# Nanobody mutations against a phage XkdN-like protein

Target, the phage XkdN-like protein from Peptoniphilus (possibly a single domain): MEKNLNYFMPEVAKGKRENFEIVVSDRFVDEDGNPVAWTFRLLSAKEIDDLKNAAIVKKNKSLLKVDTKKLIVDTISETIIYPNLKSEELQNAYGAMNISELLDKMLEGREYERFTDKLMKAQGFMDDPDVIIGDAKN

Starting nanobody, numbered sequentially: EVQLVESGGGLVQPGRSLTLSCAASGFTLSYYLMGWYRQAPGKQRELVAAITSSLIIYADSVKGRFTISRDNAKNSIYLQMNSLRPEDTALYYCAAIRFVPNSRIYWGQGTQVTVSS

In silico complex, binder last:
Amino acid sequence: MEKNLNYFMPEVAKGKRENFEIVVSDRFVDEDGNPVAWTFRLLSAKEIDDLKNAAIVKKNKSLLKVDTKKLIVDTISETIIYPNLKSEELQNAYGAMNISELLDKMLEGREYERFTDKLMKAQGFMDDPDVIIGDAKN
Amino acid sequence: EVQLVESGGGLVQPGRSLTLSCAASGFTLSYYLMGWYRQAPGKQRELVAAITSSLIIYADSVKGRFTISRDNAKNSIYLQMNSLRPEDTALYYCAAIRFVPNSRIYWGQGTQVTVSS
């Protein structure tokens, strides 16, 4: 006897989480002095795969590597909702020609490293918490 | 900890086939760029084939003859090597690369494939 599928129908299922926020830097504050969070959309499993695959490059024609700078910048570009890092006005204010340059000029190095680590974890590029995995960095 | 254990190497005549296996432990294969590399005496280690959840890459020298595959249930990858040539003689390594900052390549100890009359 085939089990009933009604619980899994889109009109019955609870809505998926679609967005999340990160306070990227305390230097960007609203009128009340509160840090303004940045908003990102969640990636689908297919989108994650596409970003990963696009980051694979050859080193010395003999070895593969992952271009992690490209992976991170592409992930930011595909997911940023607010602020609009693609805004010509914002890029011009910092003298930047693209998102990567803009981020270099907007953020301190420590802010960038902390932010991108949080973003990649939130998007699911890191280990699944339900799976026990030995990590070489331990 | 990450461990990769290759098996299936051996001595075979030209034109024959072999299947290599790589069993992974300490990680889930689907999070990694997995691959087979080989190193012949006096030569640099070179890519043979690589696989992700959605992408397969082959070196030009093996395309059409070798097939990489993955079995997530066994946490293993395989290399089917058909129409073997003496030039395929090498120590074959399984490798894994994470999609994280400062990733490095994790290597197995290798399995020897010798193609000789």

All structures and binding effects here are model predictions, so experiments could disagree.

## 1. p.Leu55Phe and p.Ser103Ala

Problem: What follows from p.Leu55Phe in the binder's CDR2 and p.Ser103Ala in CDR3?

Solution: The pair is expected to hurt. Phe55 keeps leucine's packing against target Asn53 and adds Ile56, while binder residue 103 grazes target Thr68 instead of Val66. These contacts do not explain the setback. The starting nanobody remains the parent sequence.

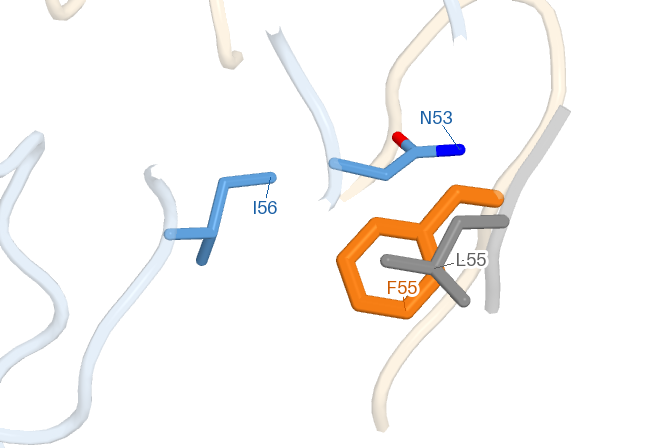
Mutation p.Leu55Phe, old side chain gray and new orange, with target Asn53 and Ile56 in blue. Dashes in these pictures mark polar contacts in a single prediction; the text goes by what most predictions agree on, which may be fewer bonds.

## 2. p.Leu33Asn

Problem: How does CDR1 respond to the polar mutation p.Leu33Asn?

Solution: It is predicted to impair binding severely. Leu33 rests against target Ile56 and Leu64, whereas this candidate cannot be placed reliably. An amide probably suits that hydrophobic patch poorly.

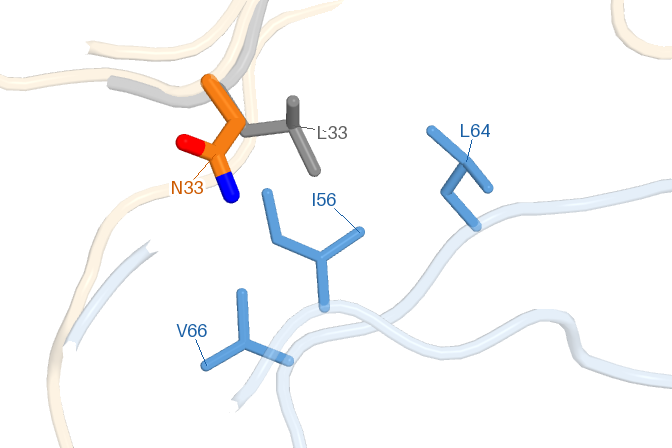
Mutation p.Leu33Asn, overlaid on the earlier pose, with target Ile56, Leu64 and Val66.

## 3. p.Thr28Met and p.Ser53Asn

Problem: What do p.Thr28Met in CDR1 and p.Ser53Asn in CDR2 do together?

Solution: They are predicted to improve binding, and both enter the parent sequence. Thr28 has no stable contact, but Met28 meets target Asp127, Val131 and Ile133, with a backbone hydrogen bond to Asp127. Binder Asn53 keeps serine's hydrogen bond to target Asp49 and adds packing there. Either mutation could be responsible.

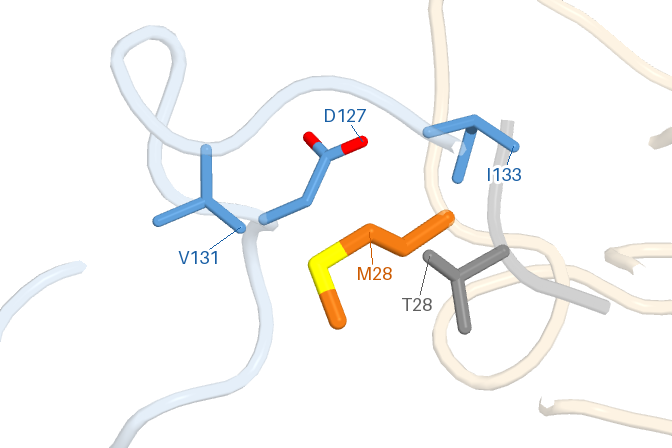
Mutation p.Thr28Met with target Asp127, Val131 and Ile133.

## 4. p.Ser54Thr and p.Val100Leu

Problem: Both p.Ser54Thr in CDR2 and p.Val100Leu in CDR3 add one carbon. What results?

Solution: The pair is expected to help and is carried forward. Thr54 retains the hydrogen bond to target Asn53 and packs against Asp49. Where Val100 meets only target Met126, Leu100 also reaches Leu71, Ile72, Met120 and Phe125. Binder Phe99 and Ser103 gain backbone hydrogen bonds to target Thr68. Fuller hydrophobic burial is a plausible cause, though neither mutation is isolated.

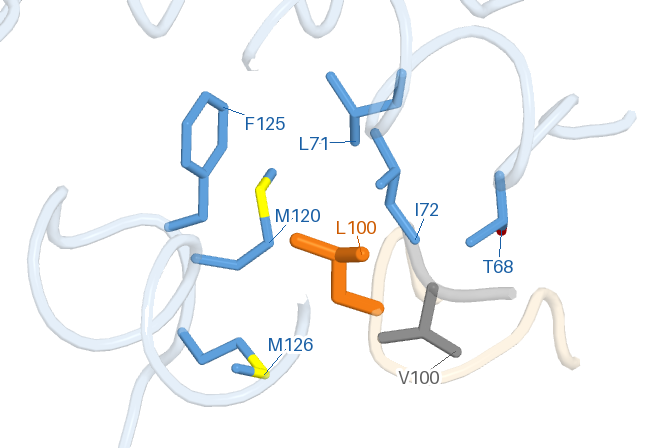
Mutation p.Val100Leu with target Leu71, Ile72, Met120, Phe125 and Met126.

## 5. p.Tyr31Met and p.Phe99Met

Problem: What happens when p.Tyr31Met in CDR1 and p.Phe99Met in CDR3 replace two aromatic rings?

Solution: This is predicted to diminish binding greatly. Tyr31 lies against target Phe125, Met126 and Asp127, of which Met31 keeps only Met126. Binder Met99 retains target Lys52, Ile56 and Val66 but loses Leu71 and the backbone hydrogen bond to Thr68. Flexible chains may fill these sites less well than rings.

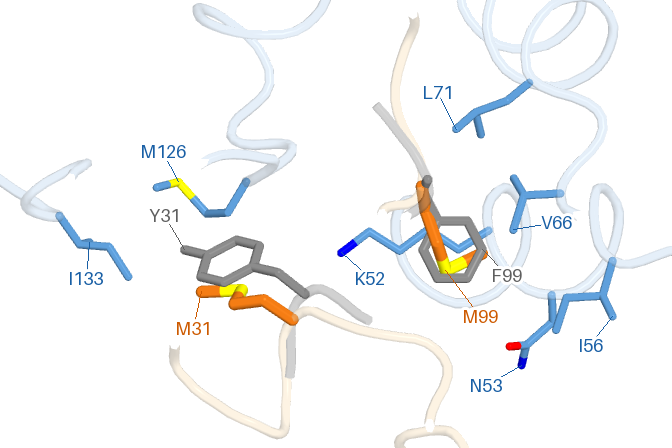
Mutations p.Tyr31Met and p.Phe99Met with target Lys52, Ile56, Val66, Leu71 and Met126.

## 6. p.Arg98Thr and p.Phe99Arg

Problem: Together, p.Arg98Thr and p.Phe99Arg move a positive charge along CDR3. With what effect?

Solution: The move is expected to hurt badly, and no dependable pose emerges. Arg98 only brushes target Val66, so the likelier cause is putting a charge in Phe99's largely hydrophobic site.

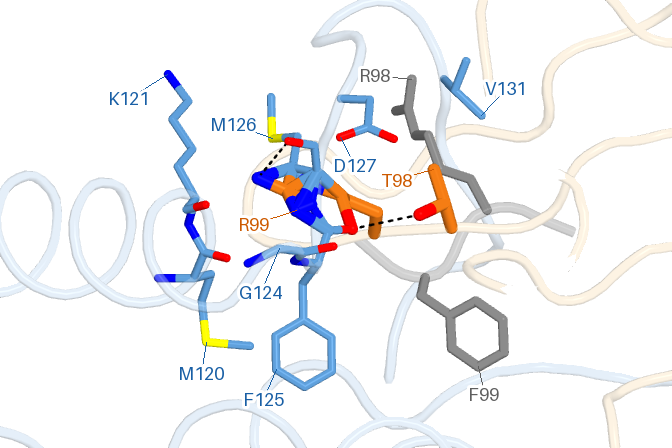
Mutations p.Arg98Thr and p.Phe99Arg with target Met120, Phe125, Met126 and Asp127.

## 7. p.Tyr31Val and p.Asn53Asp

Problem: How do p.Tyr31Val in CDR1 and p.Asn53Asp in CDR2 fare?

Solution: They are predicted to impair binding. The smaller Val31 keeps target Asp127 but loses Phe125 and Met126. Binder Asp53 sets a negative charge beside target Asp49 in place of a hydrogen bond. Lost packing and repulsion may both contribute.

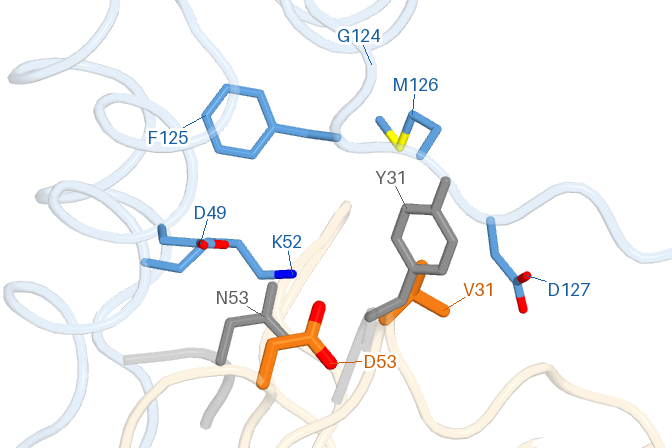
Mutations p.Tyr31Val and p.Asn53Asp with target Asp49, Phe125, Met126 and Asp127.

## 8. p.Leu55Gln and p.Pro101Phe

Problem: What comes of combining p.Leu55Gln in CDR2 with p.Pro101Phe in CDR3?

Solution: The combination is predicted to diminish binding sharply. In the parent sequence, Leu55 leans on target Asn53, and Pro101 skims target Thr68 and Met126. The candidate's placement is uncertain, so contacts offer no explanation, although removing proline might loosen the loop.

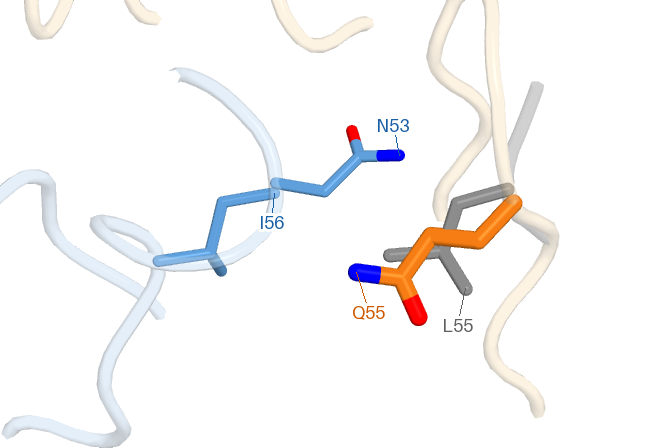
Mutation p.Leu55Gln, overlaid on the earlier pose, with target Asn53 and Ile56.

## 9. p.Tyr31Arg and p.Leu100Gly

Problem: What is the effect of p.Tyr31Arg in CDR1 alongside p.Leu100Gly in CDR3?

Solution: These mutations are expected to hurt. Arg31 trades tyrosine's contacts for a hydrogen bond to the target Asp127 backbone and packing against Asp128. Gly100 scarcely reaches the target, and the pose shifts. Emptying leucine's hydrophobic site probably costs more than any new contact returns.

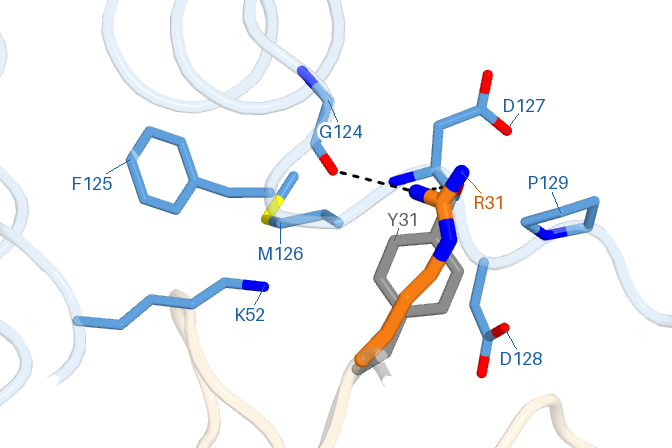
Mutation p.Tyr31Arg with target Phe125, Met126, Asp127 and Asp128.

## 10. p.Leu33Gln and p.Arg98Lys

Problem: How does a candidate with p.Leu33Gln in CDR1 and p.Arg98Lys in CDR3 compare?

Solution: The pair is predicted to impair binding severely, leaving no trustworthy pose. Lysine preserves the charge at a position with little contact. Suspicion therefore falls on replacing Leu33 beside target Ile56 and Leu64, echoing the amide in candidate 2.

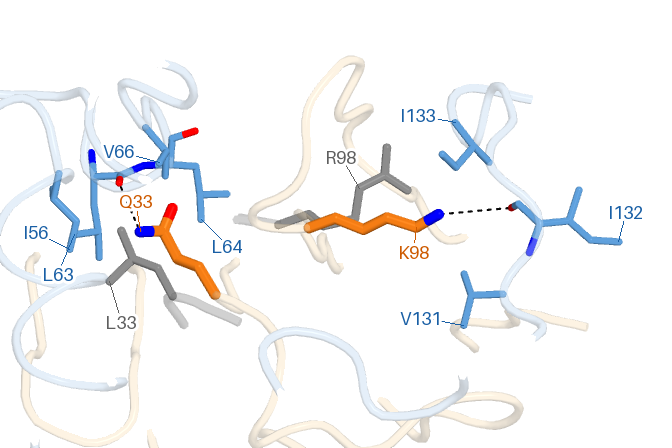
Mutations p.Leu33Gln and p.Arg98Lys with target Ile56, Leu64 and Val66.

## 11. p.Phe27Trp and p.Met28Leu

Problem: What do the neighbouring CDR1 mutations p.Phe27Trp and p.Met28Leu do?

Solution: Predicted binding is about the same, and the parent sequence stays. Neither ring at binder position 27 makes lasting contact. Met28 by now only grazes target Asp127, and Leu28 just brushes target Pro129, suggesting both positions are peripheral.

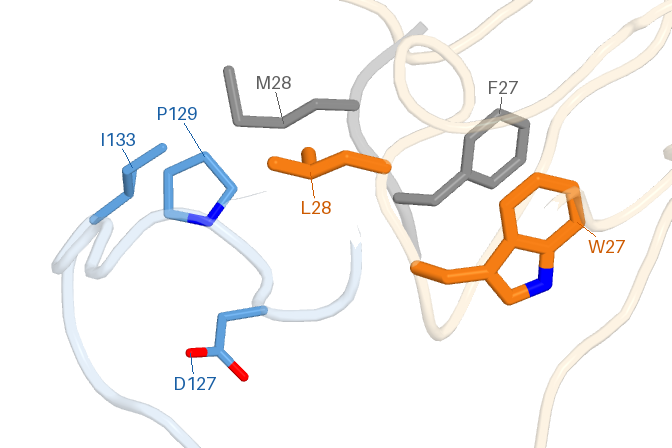
Mutations p.Phe27Trp and p.Met28Leu with target Asp127, Pro129 and Ile133.

## 12. p.Ile97Leu and p.Phe99Met

Problem: In CDR3, p.Ile97Leu and p.Phe99Met both keep hydrophobic character. What follows?

Solution: They are expected to hurt greatly. Binder residue 97 moves from target Leu64 and Val66 to Lys65 and Val66, while Met99 again loses target Leu71 and Thr68. The pose shifts, and binder Tyr31 leaves target Phe125 and Met126. With candidate 5, this suggests that Phe99's shape matters, though it is never changed alone.

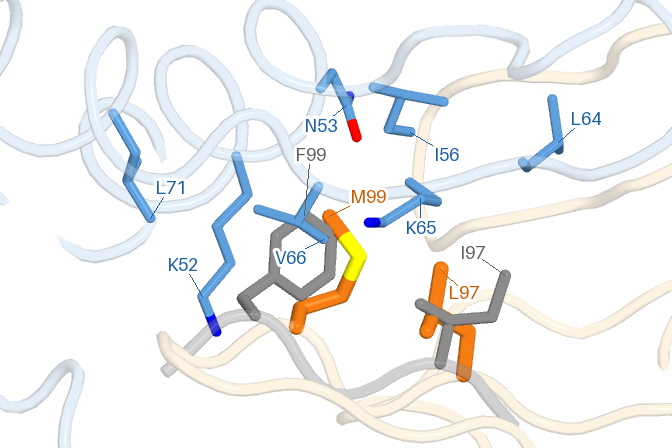
Mutations p.Ile97Leu and p.Phe99Met with target Leu64, Lys65, Val66 and Leu71.

## 13. p.Leu100Phe

Problem: What happens when p.Leu100Phe puts another ring in CDR3?

Solution: The mutation is predicted to boost binding and joins the parent sequence. Phe100 keeps target Ile72, Met120, Phe125 and Met126 while giving up Leu71. It gains no new partner, so the benefit may come from a broad ring fitting the methionine and aromatic surfaces more snugly.

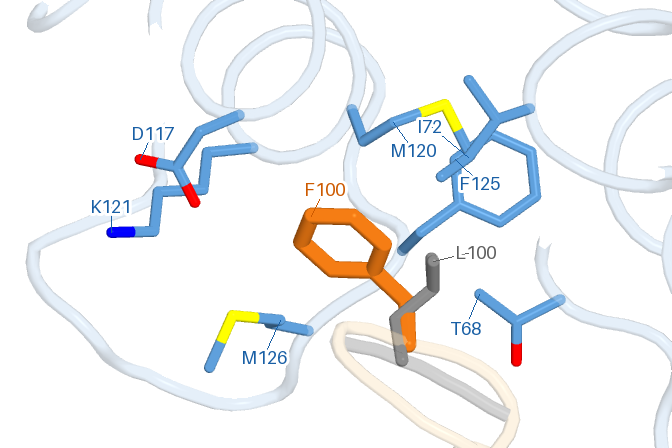
Mutation p.Leu100Phe with target Ile72, Met120, Phe125 and Met126.

## 14. p.Tyr32His and p.Thr54Asn

Problem: How do p.Tyr32His in CDR1 and p.Thr54Asn in CDR2 perform?

Solution: They are expected to make little difference and are not kept. His32 loses only tyrosine's faint contact with target Asp127. Like threonine, Asn54 packs against target Asp49 and hydrogen-bonds to target Asn53, apparently filling the same role.

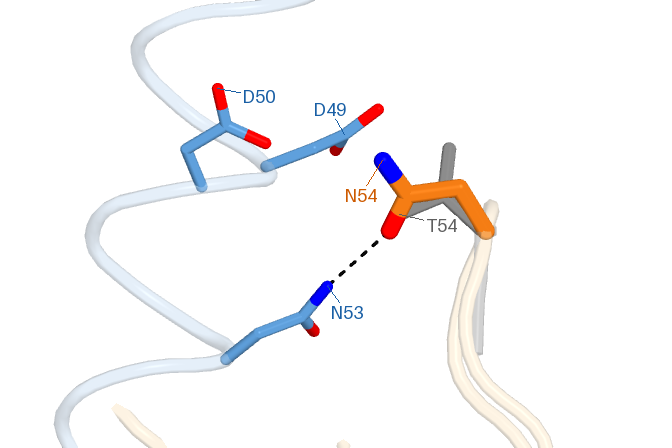
Mutation p.Thr54Asn with target Asp49, Asp50 and Asn53.

## 15. p.Phe27Tyr

Problem: What does adding a hydroxyl to CDR1 through p.Phe27Tyr do?

Solution: Predicted binding is essentially unchanged, so Phe27 stays. Tyrosine settles against target Asp127, which phenylalanine merely skims, but this extra contact brings no evident benefit.

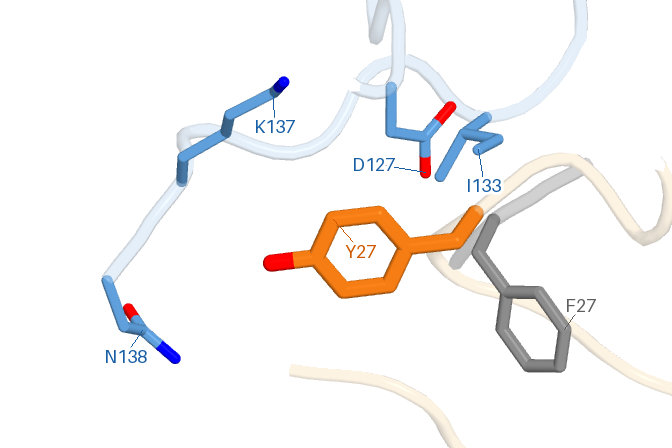
Mutation p.Phe27Tyr with target Asp127, Ile133, Lys137 and Asn138.

## 16. p.Phe100Asp

Problem: How does CDR3 respond to the acidic mutation p.Phe100Asp?

Solution: It is predicted to diminish binding. Asp100 keeps target Met126 but loses Ile72, Met120 and Phe125, and binder Phe99 loses its backbone hydrogen bond to target Thr68. A short, charged side chain probably underfills this site and is costly to bury.

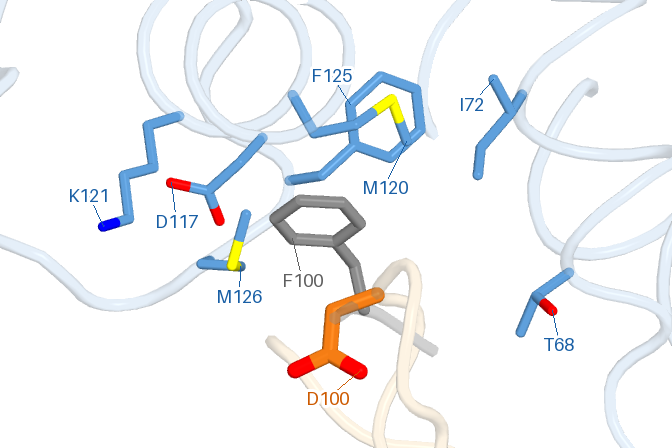
Mutation p.Phe100Asp with target Ile72, Met120, Phe125 and Met126.

## What the predictions favor

Candidate 13 is the best overall. Relative to the start, it carries p.Thr28Met, p.Ser53Asn, p.Ser54Thr and p.Val100Phe, which together are predicted to improve binding greatly, with a confidently modelled interface.

Final sequence: EVQLVESGGGLVQPGRSLTLSCAASGFMLSYYLMGWYRQAPGKQRELVAAITNTLIIYADSVKGRFTISRDNAKNSIYLQMNSLRPEDTALYYCAAIRFFPNSRIYWGQGTQVTVSS

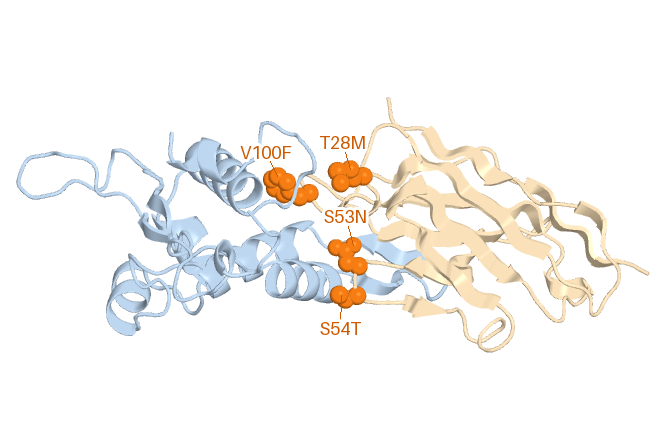
The final complex, target pale blue and binder pale orange, with side chains that differ from the start as orange spheres.

The predictions favor a hydrophobic core. The clearest evidence supports binder Phe100 against target Ile72, Met120, Phe125 and Met126, and binder Leu33 against the target's strand residues Ile56 and Leu64. Paired mutations also suggest keeping the rings of binder Phe99 and Tyr31, and more tentatively Ile97, Leu55 and Pro101.

Facing the target's helical Asp49 and Asn53, they favor neutral hydrogen-bonding side chains: asparagine at binder position 53, and threonine or asparagine at 54. Binder positions 27, 28 and 32 appear more tolerant.

The binder changes to avoid are amides at 33 and aspartate at 100, and probably also glycine at 100, methionine or arginine at 99, and a negative charge beside target Asp49.